Variants of a minibinder against a Bro-N domain-containing protein

The target is a Bro-N domain-containing protein from Lactobacillaceae.

Target sequence, possibly a single domain of the protein: MEKTKLENWNGFEIRFVSVKDEWHAVLKDVAEALNYRDAFNAGKYLPEKYKGTTFWSTPGGTQELITVSEVGLYRLISRSNKPEAQEFQDWIYNTIKQLRQSVGLEAYEAFRMLDKQKQREAMDIIKNGIDKPERRHYIKVNSIANKAIAMKYGYPKAIKKEDMTPQQVAERDEIAQEVAKLMTLNDKYGLDISVSDAIYSRYGK

Starting binder sequence: STEAEHRERLRMYRRARRKAKRARTGEEILDAMRAFAKYMMPMTPEEQNIYISALYVLMPSGLSPEDFAEEFYRLIAAA

Co-folded model of the target and the binder:
């Protein structure tokens, strides 16, 4: 049996189910709690990736229920004009600020982490700066950046971006740009500088 | 530029790299830096910065990073 729980919010009961090790809320319960017309209206502008289905067993039979992921729930709360929902929005934003501060992340660094532009800039440097860009160039950028972070933080193996802290991701993306710039300089001027040696020596201590 | 000019620039770079690998004395290090400075002269200031930073790591000089960069900028200006 999938894990389930009931939470009470402002006098409304909201059903949660564990879906793929993530808690999802029953959309109908959320819609009622937040004073949406119905579940369809509440969910109509949510991307499908934030919605799912589950089967809920009752003494009267099995019901198919639409669920929303945690992010989907926050999207619904953010659109609500209920005063209690606005208080929760403020609590969420202050909690995010506190978590950012606890890991020493500056506000502009957190913003860059939420903006995909920085993640693309290293790839754009390769695309625009190498005469015949190939898959191996993009792989090399990512591989060197991830290994440099592992070396800087004392990990025995290269670490994937998804396993990094927010601070490490920000630093990794900066290193990726340095790697890309050096690779394009080599290509532009016909140089053979070891990009990995230069980067690993800079960050490996 | 022509094919011949490109090949000549590539020969100059390769010679500078060989000088850097073989350098043992301060005089030999300065000679290698001078050869790279001449090659780096047509680069933009941003490109020079990137290349100098890489050379600092790859060609030990005994200088601080700041002094190494300042020496290169002086040599580039003189080139």
């Amino acid at each position: 049996m999938e894990k389930t729980k009931l939470e009470n919010w402002n006098g409304f009961e909201i059903r949660f189910v564990s879906v793929k090790d993530e808690w999802h809320a029953v959309l109908k319960d959320v819609a009622e709690a937040l004073n949406y017309r119905d579940a369809f209206n509440a969910g109509k502008y949510l991307p499908e990736k934030y919605k799912g289905t589950t089967f809920w067993s009752t003494p009267g039979g099995t019901q198919e229920l639409i669920t929303v992921s945690e992010v989907g729930l926050y999207r619904l709360i953010s659109r609500s004009n209920k005063p209690e929902a606005q208080e929760f929005q403020d609590w969420i934003y202050n909690t995010i600020k506190q978590l950012r501060q606890s890991v020493g992340l500056e506000a502009y660094e957190a913003f860059r982490m939420l903006d995909k532009q920085k993640q693309r800039e290293a790839m754009d440097i390769i695309k625009n700066g190498i005469d015949k860009p190939e898959r191996r160039h993009y792989i090399k950028v990512n591989s060197i950046a991830n290994k440099a972070i592992a070396m800087k933080y004392g990990y025995p193996k290269a670490i994937k971006k998804e396993d990094m802290t927010p601070q490490q991701v920000a630093e990794r993306d900066e290193i990726a740009q340095e790697v890309a710039k050096l690779m394009t300089l080599n290509d532009k001027y016909g140089l053979d500088i070891s990009v990995s040696d230069a980067i690993y020596s800079r960050y490996g201590k | 530029s022509t094919e011949a000019e490109h090949r000549e620039r590539l020969r100059m770079y390769r010679r500078a790299r060989r000088k850097a690998k073989r350098a043992r004395t301060g005089e030999e290090i300065l000679d290698a830096m001078r050869a790279f400075a001449k090659y780096m002269m047509p680069m933009t200031p941003e490109e020079q910065n990137i290349y100098i930073s890489a050379l600092y790591v790859l060609m030990p000089s005994g200088l601080s990073p700041e002094d190494f960069a300042e020496e290169f900028y002086r040599l580039i200006a003189a080139a």

All structures and binding outcomes here are a model's predictions, and none has been measured.

1. What does tryptophan in place of the binder's Tyr13, on helix 1, do? The starting design has no reliable placement on the target, so this tyrosine has no known partners. The mutation is computed to be unfavorable. The variant cannot be placed reliably either, leaving no contacts to explain the result. The start remains the working design, the one on which each new trial builds.

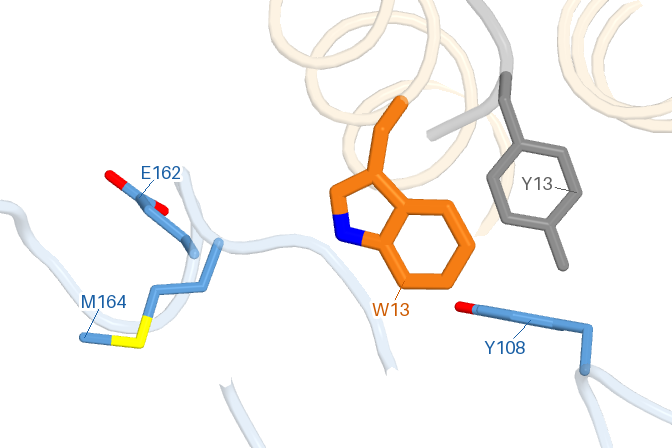
Tryptophan (orange) in place of Tyr13 (gray), with the old binder overlaid on the new pose and target Tyr108, Glu162 and Met164 in blue. In every panel, a dashed line is a polar contact in that particular model; a bond that most other predictions lack is treated as absent in the text.

2. How does the binder fare with leucine in place of Ala54 and threonine in place of Val57? Both old residues lie on helix 3, without established contacts. By the model, this variant is less likely to bind. Its position on the target stays uncertain, and the effects of the added bulk and the added hydroxyl cannot be separated. Neither mutation is kept.

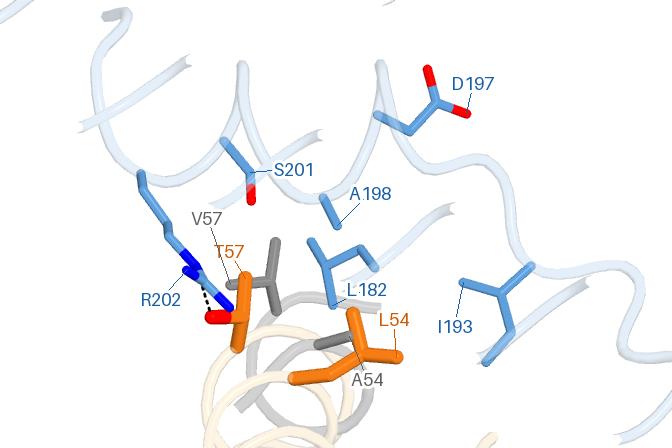
Leucine in place of Ala54 and threonine in place of Val57, with target Leu182, Ile193, Ala198 and Arg202.

3. What about phenylalanine in place of Leu58, another helix 3 residue with no assignable partner? The exchange is computed to be unfavorable and is dropped. The ring keeps the position hydrophobic while changing its shape, but with the complex still ill defined, the cause is unclear.

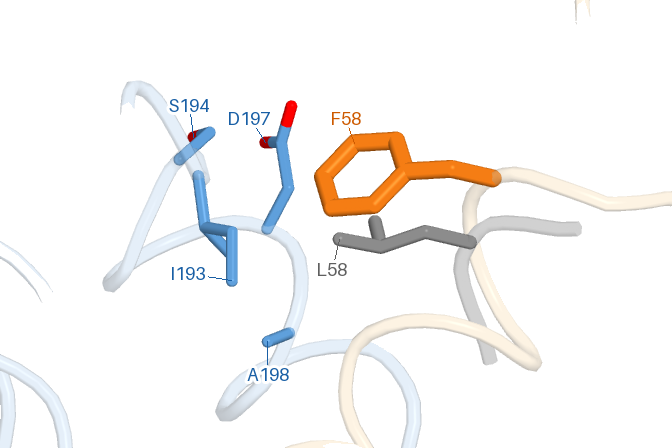
Phenylalanine in place of Leu58, with target Ile193, Ser194, Asp197 and Ala198.

4. Does phenylalanine in place of Glu47 help or hurt? This glutamate sits early in helix 3, its contacts undetermined. The model makes the variant less likely to bind, so the glutamate stays. Trading a charge for a ring yields no dependable arrangement from which to read a reason.

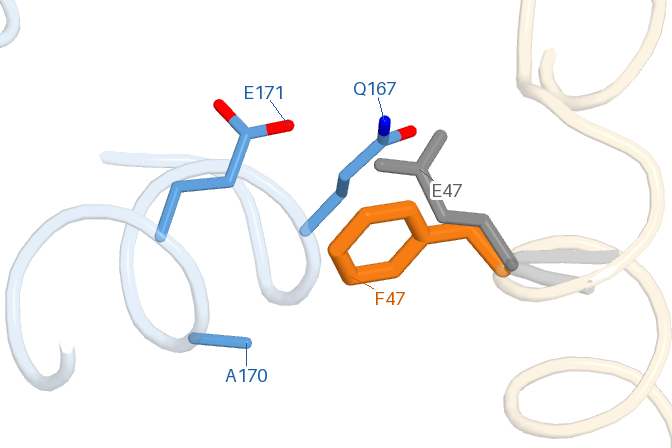
Phenylalanine in place of Glu47, with the old binder overlaid on the new pose and target Gln167, Ala170 and Glu171.

5. What follows from arginine in place of Ile50, one turn along helix 3 and likewise without known partners? This mutation is computed to be unfavorable. A long, charged side chain may be a poor substitute for a compact hydrophobic one, though the docking is too uncertain to show it. The working design is still the start.

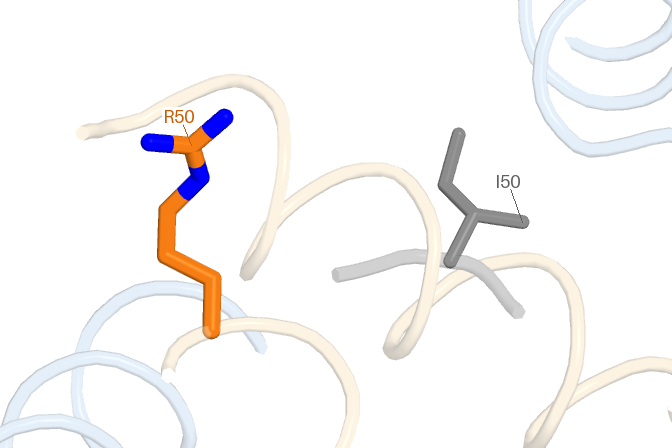
Arginine in place of Ile50, with the old binder overlaid on the new pose and no target residue near enough to draw.

6. What happens with arginine in place of Leu10, on helix 1, and serine in place of Val57, on helix 3? Neither old residue has a defined contact. The variant is far more likely to bind, by the model, and becomes the working design. The binder now settles on the target: Ser57 rests against target Ala198, and Arg10 just grazes target Gly190. The more polar surface may favor one orientation over others, but this trial cannot divide the credit between the mutations.

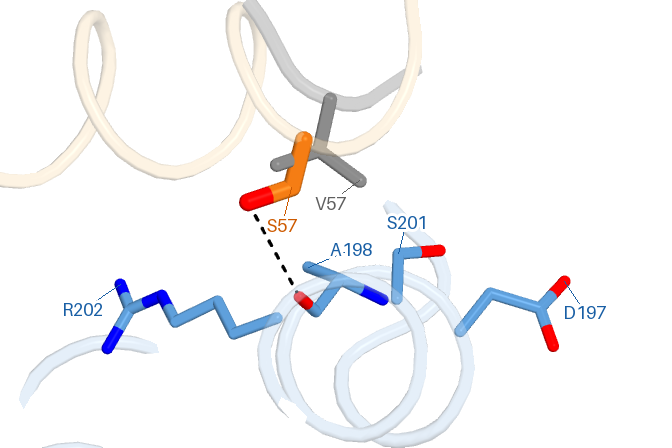
Serine in place of Val57, with target Asp197, Ala198, Ser201 and Arg202.

7. How does tryptophan in place of Tyr39 fare, where helix 2 touches target Leu191? By the model, the variant is about as likely to bind as the working design, and it is not adopted. Trp39 reaches target Ile193 as well as Leu191, while the binder's Ser53 loses its hydrogen bond to target Arg202. The gain and the loss may cancel.

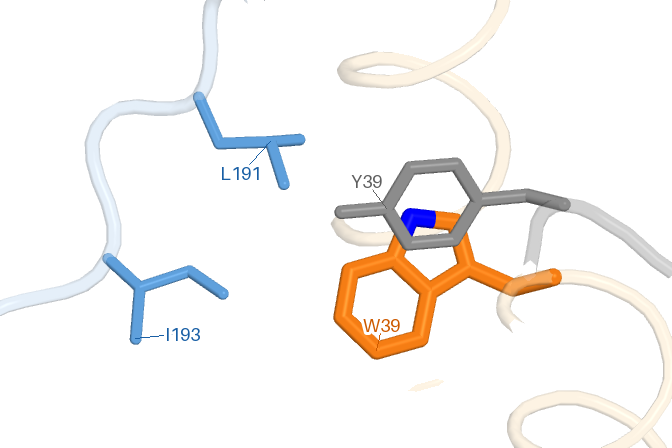
Tryptophan in place of Tyr39, with target Leu191 and Ile193.

8. What would you expect from arginine in place of Tyr13, whose ring now lies against Leu191, Asp192 and Ile193 in a target loop? The mutation is computed to be strongly unfavorable and is discarded. The binder no longer has a clear position. Although Asp192 offers an opposite charge, the two hydrophobic residues beside it probably suit tyrosine much better than arginine.

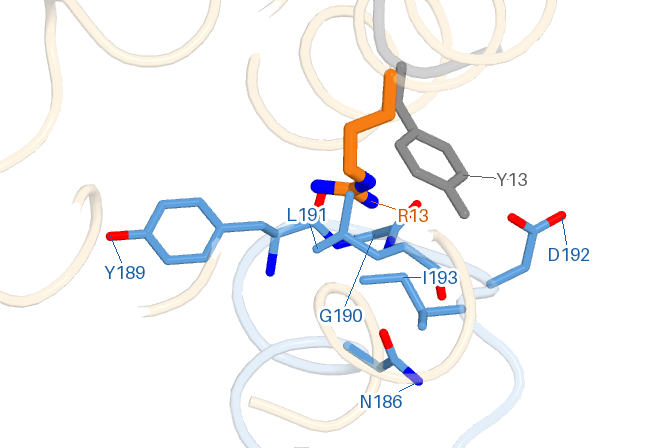
Arginine in place of Tyr13, overlaid on the earlier pose, with target Tyr189, Leu191, Asp192 and Ile193.

9. What does aspartate in place of Glu47 change? The glutamate lies against target Leu185, Lys188 and Tyr189, with a salt bridge to the lysine and a hydrogen bond to the tyrosine. The mutation is computed to be favorable and joins the working design. Asp47 keeps these interactions except the packing against Lys188. Elsewhere the binder's Arg14 meets target Asp192, while its Arg9 and Tyr39 leave target Tyr189 and Leu191, respectively. A shorter acid may make the same polar bonds with less flexibility to give up.

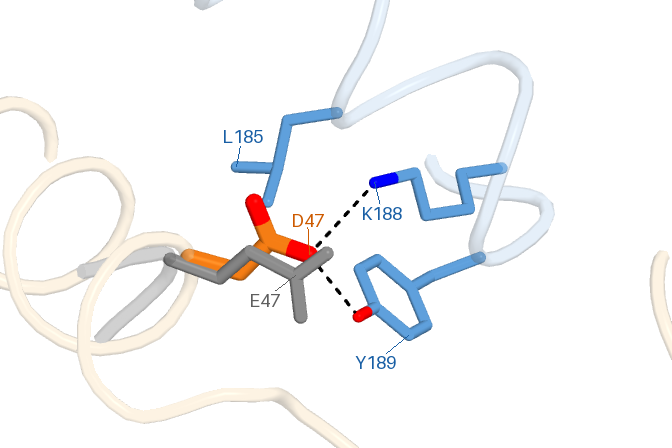
Aspartate in place of Glu47, with target Leu185, Lys188 and Tyr189.

10. What comes of phenylalanine in place of Tyr13, which removes the hydroxyl from a ring touching target Leu191 and Ile193? According to the model, the variant is far less likely to bind, so tyrosine is retained. The binder's placement becomes unreliable. The contacts do not explain this, since Tyr13 shows no hydrogen bond to the target.

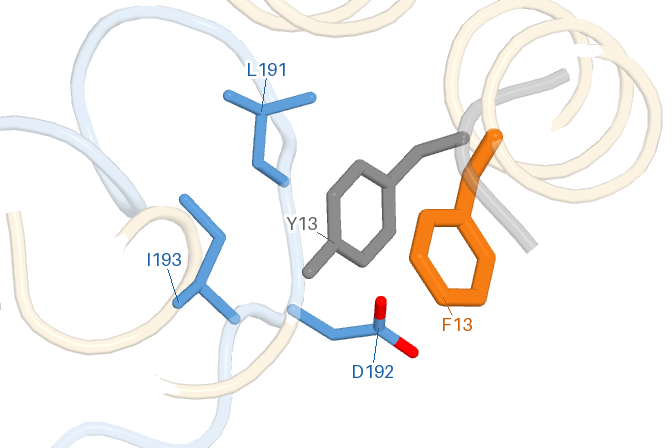
Phenylalanine in place of Tyr13, overlaid on the earlier pose, with target Leu191, Asp192 and Ile193.

11. And valine in place of Tyr39, which in the present working design makes no consistent contact with the target? This is computed to be strongly favorable, and it is carried forward. Val39 sits against target Leu191, the binder's Arg9 returns to target Tyr189, and its Arg10 gains a hydrogen bond to the backbone of target Gly190. With tyrosine and tryptophan performing alike, a plausible reading is that a small hydrophobic side chain lets the target loop settle against helix 1 better than either ring does.

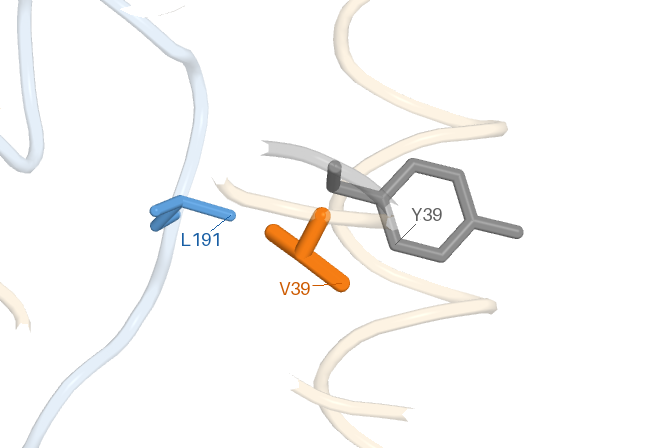
Valine in place of Tyr39, with target Leu191.

12. How do tyrosine in place of Arg9 and phenylalanine in place of Tyr13 work together on helix 1? Arg9 touches target Tyr189 and hydrogen-bonds to its backbone, while Tyr13 lies on target Leu191 and Ile193. The pair is computed to be unfavorable and is set aside. Both new rings keep the old packing, but the backbone bond from position 9 disappears, which may contribute. The binder's Ser53 also loses its bond to target Arg202, as Ser57 gains one to the backbone of target Ala198. Notice that Phe13 sits in a defined interface here, so docking does not always require the hydroxyl.

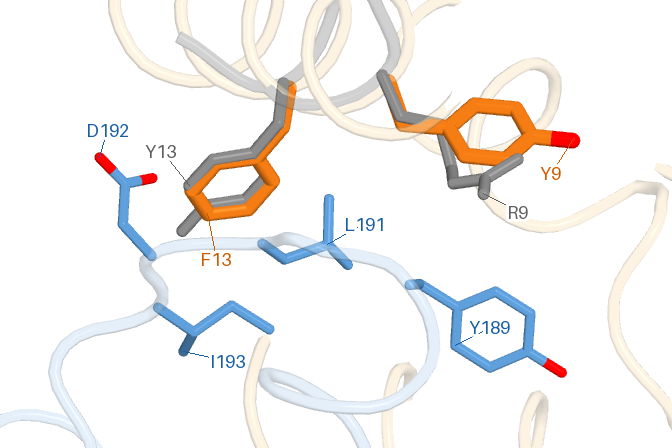
Tyrosine in place of Arg9 and phenylalanine in place of Tyr13, with target Tyr189, Leu191, Asp192 and Ile193.

13. What if leucine goes back in place of Arg10, which hydrogen-bonds to the backbone of target Gly190 and leans on target Asp192? The binder is then less likely to bind, by the model, and arginine stays. Leu10 touches target Leu191 and Asp192, but its side chain cannot donate a hydrogen bond. The binder's Val39 loses target Leu191, although its Arg9, Tyr13 and Ser57 gain contacts. This single mutation shows that Arg10 contributes in its own right, probably through its bond to the backbone and its charge near Asp192.

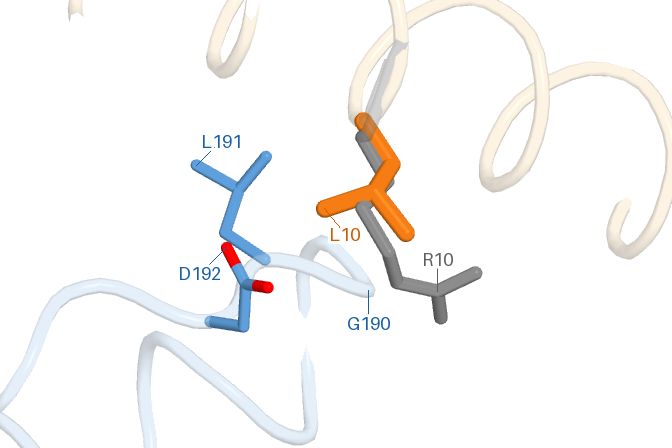
Leucine in place of Arg10, with target Gly190, Leu191 and Asp192.

14. Where do leucine in place of Asp47 and phenylalanine in place of Ile50 lead? Asp47 touches target Leu185 and makes polar bonds to Lys188 and Tyr189, while Ile50 fits against target Lys181, Leu182 and Leu185. The combination is computed to be strongly unfavorable, and neither mutation is taken up. No trustworthy pose remains. Losing the salt bridge and hydrogen bond, crowding the target helix with a ring, or both could be responsible.

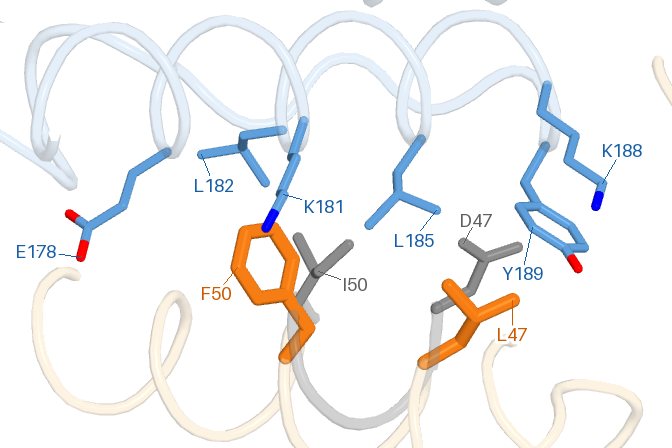
Leucine in place of Asp47 and phenylalanine in place of Ile50, with target Lys181, Leu182, Leu185, Lys188 and Tyr189.

15. What is the effect of isoleucine in place of Arg10 with arginine in place of Thr44? Arg10 engages target Gly190 and Asp192, and Thr44, in a binder loop, only brushes target Lys188 and Tyr189. The model finds this variant less likely to bind, leaving the working design unchanged. Ile10 meets target Leu191 and Asp192 without bonding to Gly190. Arg44 hydrogen-bonds through its backbone to target Tyr189 but brings a positive charge near Lys188. The binder's Arg9 and Tyr51 gain contacts, while its Val39 and Ser53 lose them. Repulsion and the missing Gly190 bond are both plausible costs.

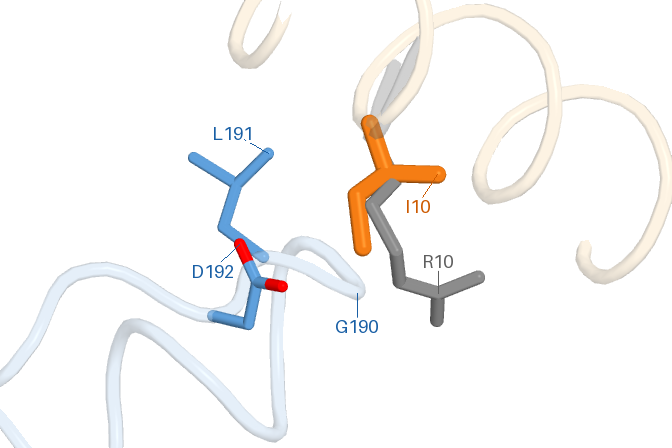
Isoleucine in place of Arg10, with target Gly190, Leu191 and Asp192.

16. How does the same binder loop respond to tryptophan in place of Met43, which rests on target Tyr189? By the model, the variant is far less likely to bind, and methionine is kept. The complex loses its defined arrangement, perhaps because a broad, rigid ring cannot fit where the flexible methionine does.

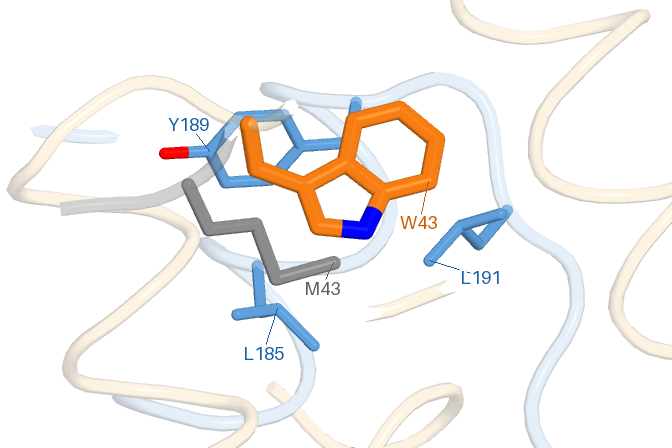
Tryptophan in place of Met43, overlaid on the earlier pose, with target Leu185, Tyr189 and Leu191.

17. What does arginine in place of His6 do on helix 1? The histidine hydrogen-bonds to the backbone of target Lys188 and touches target Tyr189 and Gly190. The mutation is computed to be roughly neutral and is not carried forward. Arg6 bonds to the backbone of both Asp187 and Lys188 on the target and still touches Gly190, but leaves Tyr189. The added bond may simply offset the lost packing.

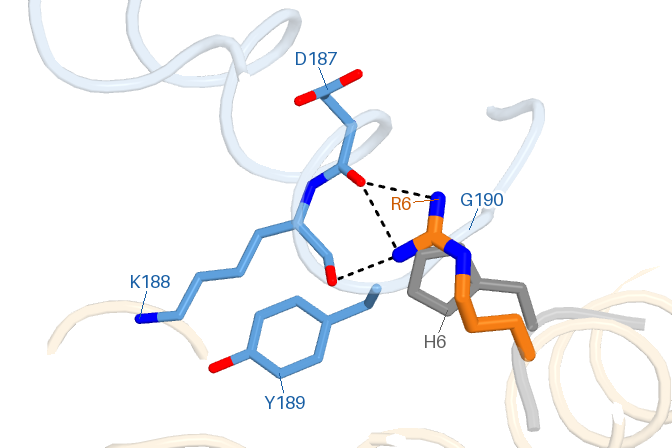
Arginine in place of His6, with target Asp187, Lys188, Tyr189 and Gly190.

The best design of the series is the working design from trial 11, with arginine in place of Leu10, valine in place of Tyr39, aspartate in place of Glu47 and serine in place of Val57. By the model, it is far more likely to bind than the start, and its interface is predicted with confidence.

Final binder sequence: STEAEHRERRRMYRRARRKAKRARTGEEILDAMRAFAKVMMPMTPEDQNIYISALYSLMPSGLSPEDFAEEFYRLIAAA

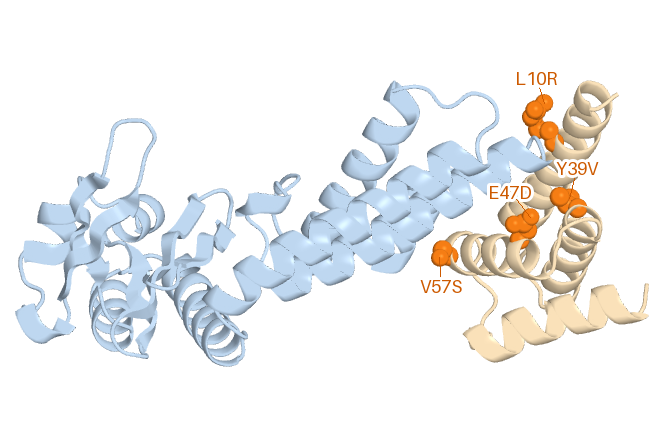
The whole final complex, with the target pale blue, the binder pale orange and the side chains that differ from the start as orange spheres.

What, then, does this target want from a binder? The predictions favor covering its loop around Gly190 to Ile193 and the helices on either side. On binder helix 1, they favor hydrogen-bond donors: His6, Arg9 and Arg10 reach the backbone of target Lys188, Tyr189 and Gly190, respectively, and arginine serves about equally at position 6. The binder's Arg14 adds a salt bridge to target Asp192. Against target Leu191, the preferred partners are tyrosine at binder position 13 and a small hydrophobic residue at 39, with the flexible Met43 against target Tyr189.

On binder helix 3, the predictions favor a short acid at 47, facing target Lys188 and Tyr189. The binder's Ile50, Tyr51 and Ala54 cover the hydrophobic patch formed by target Leu182, Leu185, Leu191 and Ile193. Its Ser53, Ser57 and Leu58 meet the target helix from Asp197 to Arg202, although no trial isolates either serine.

The predictions argue against replacing the binder's Tyr13, putting a hydrophobic residue at 10, or using bulky rings at 39 or 43. With less certainty, because the mutations come in pairs, they also disfavor giving up Arg9, placing a positive charge at 44 beside target Lys188, and removing the acid at 47 while enlarging position 50.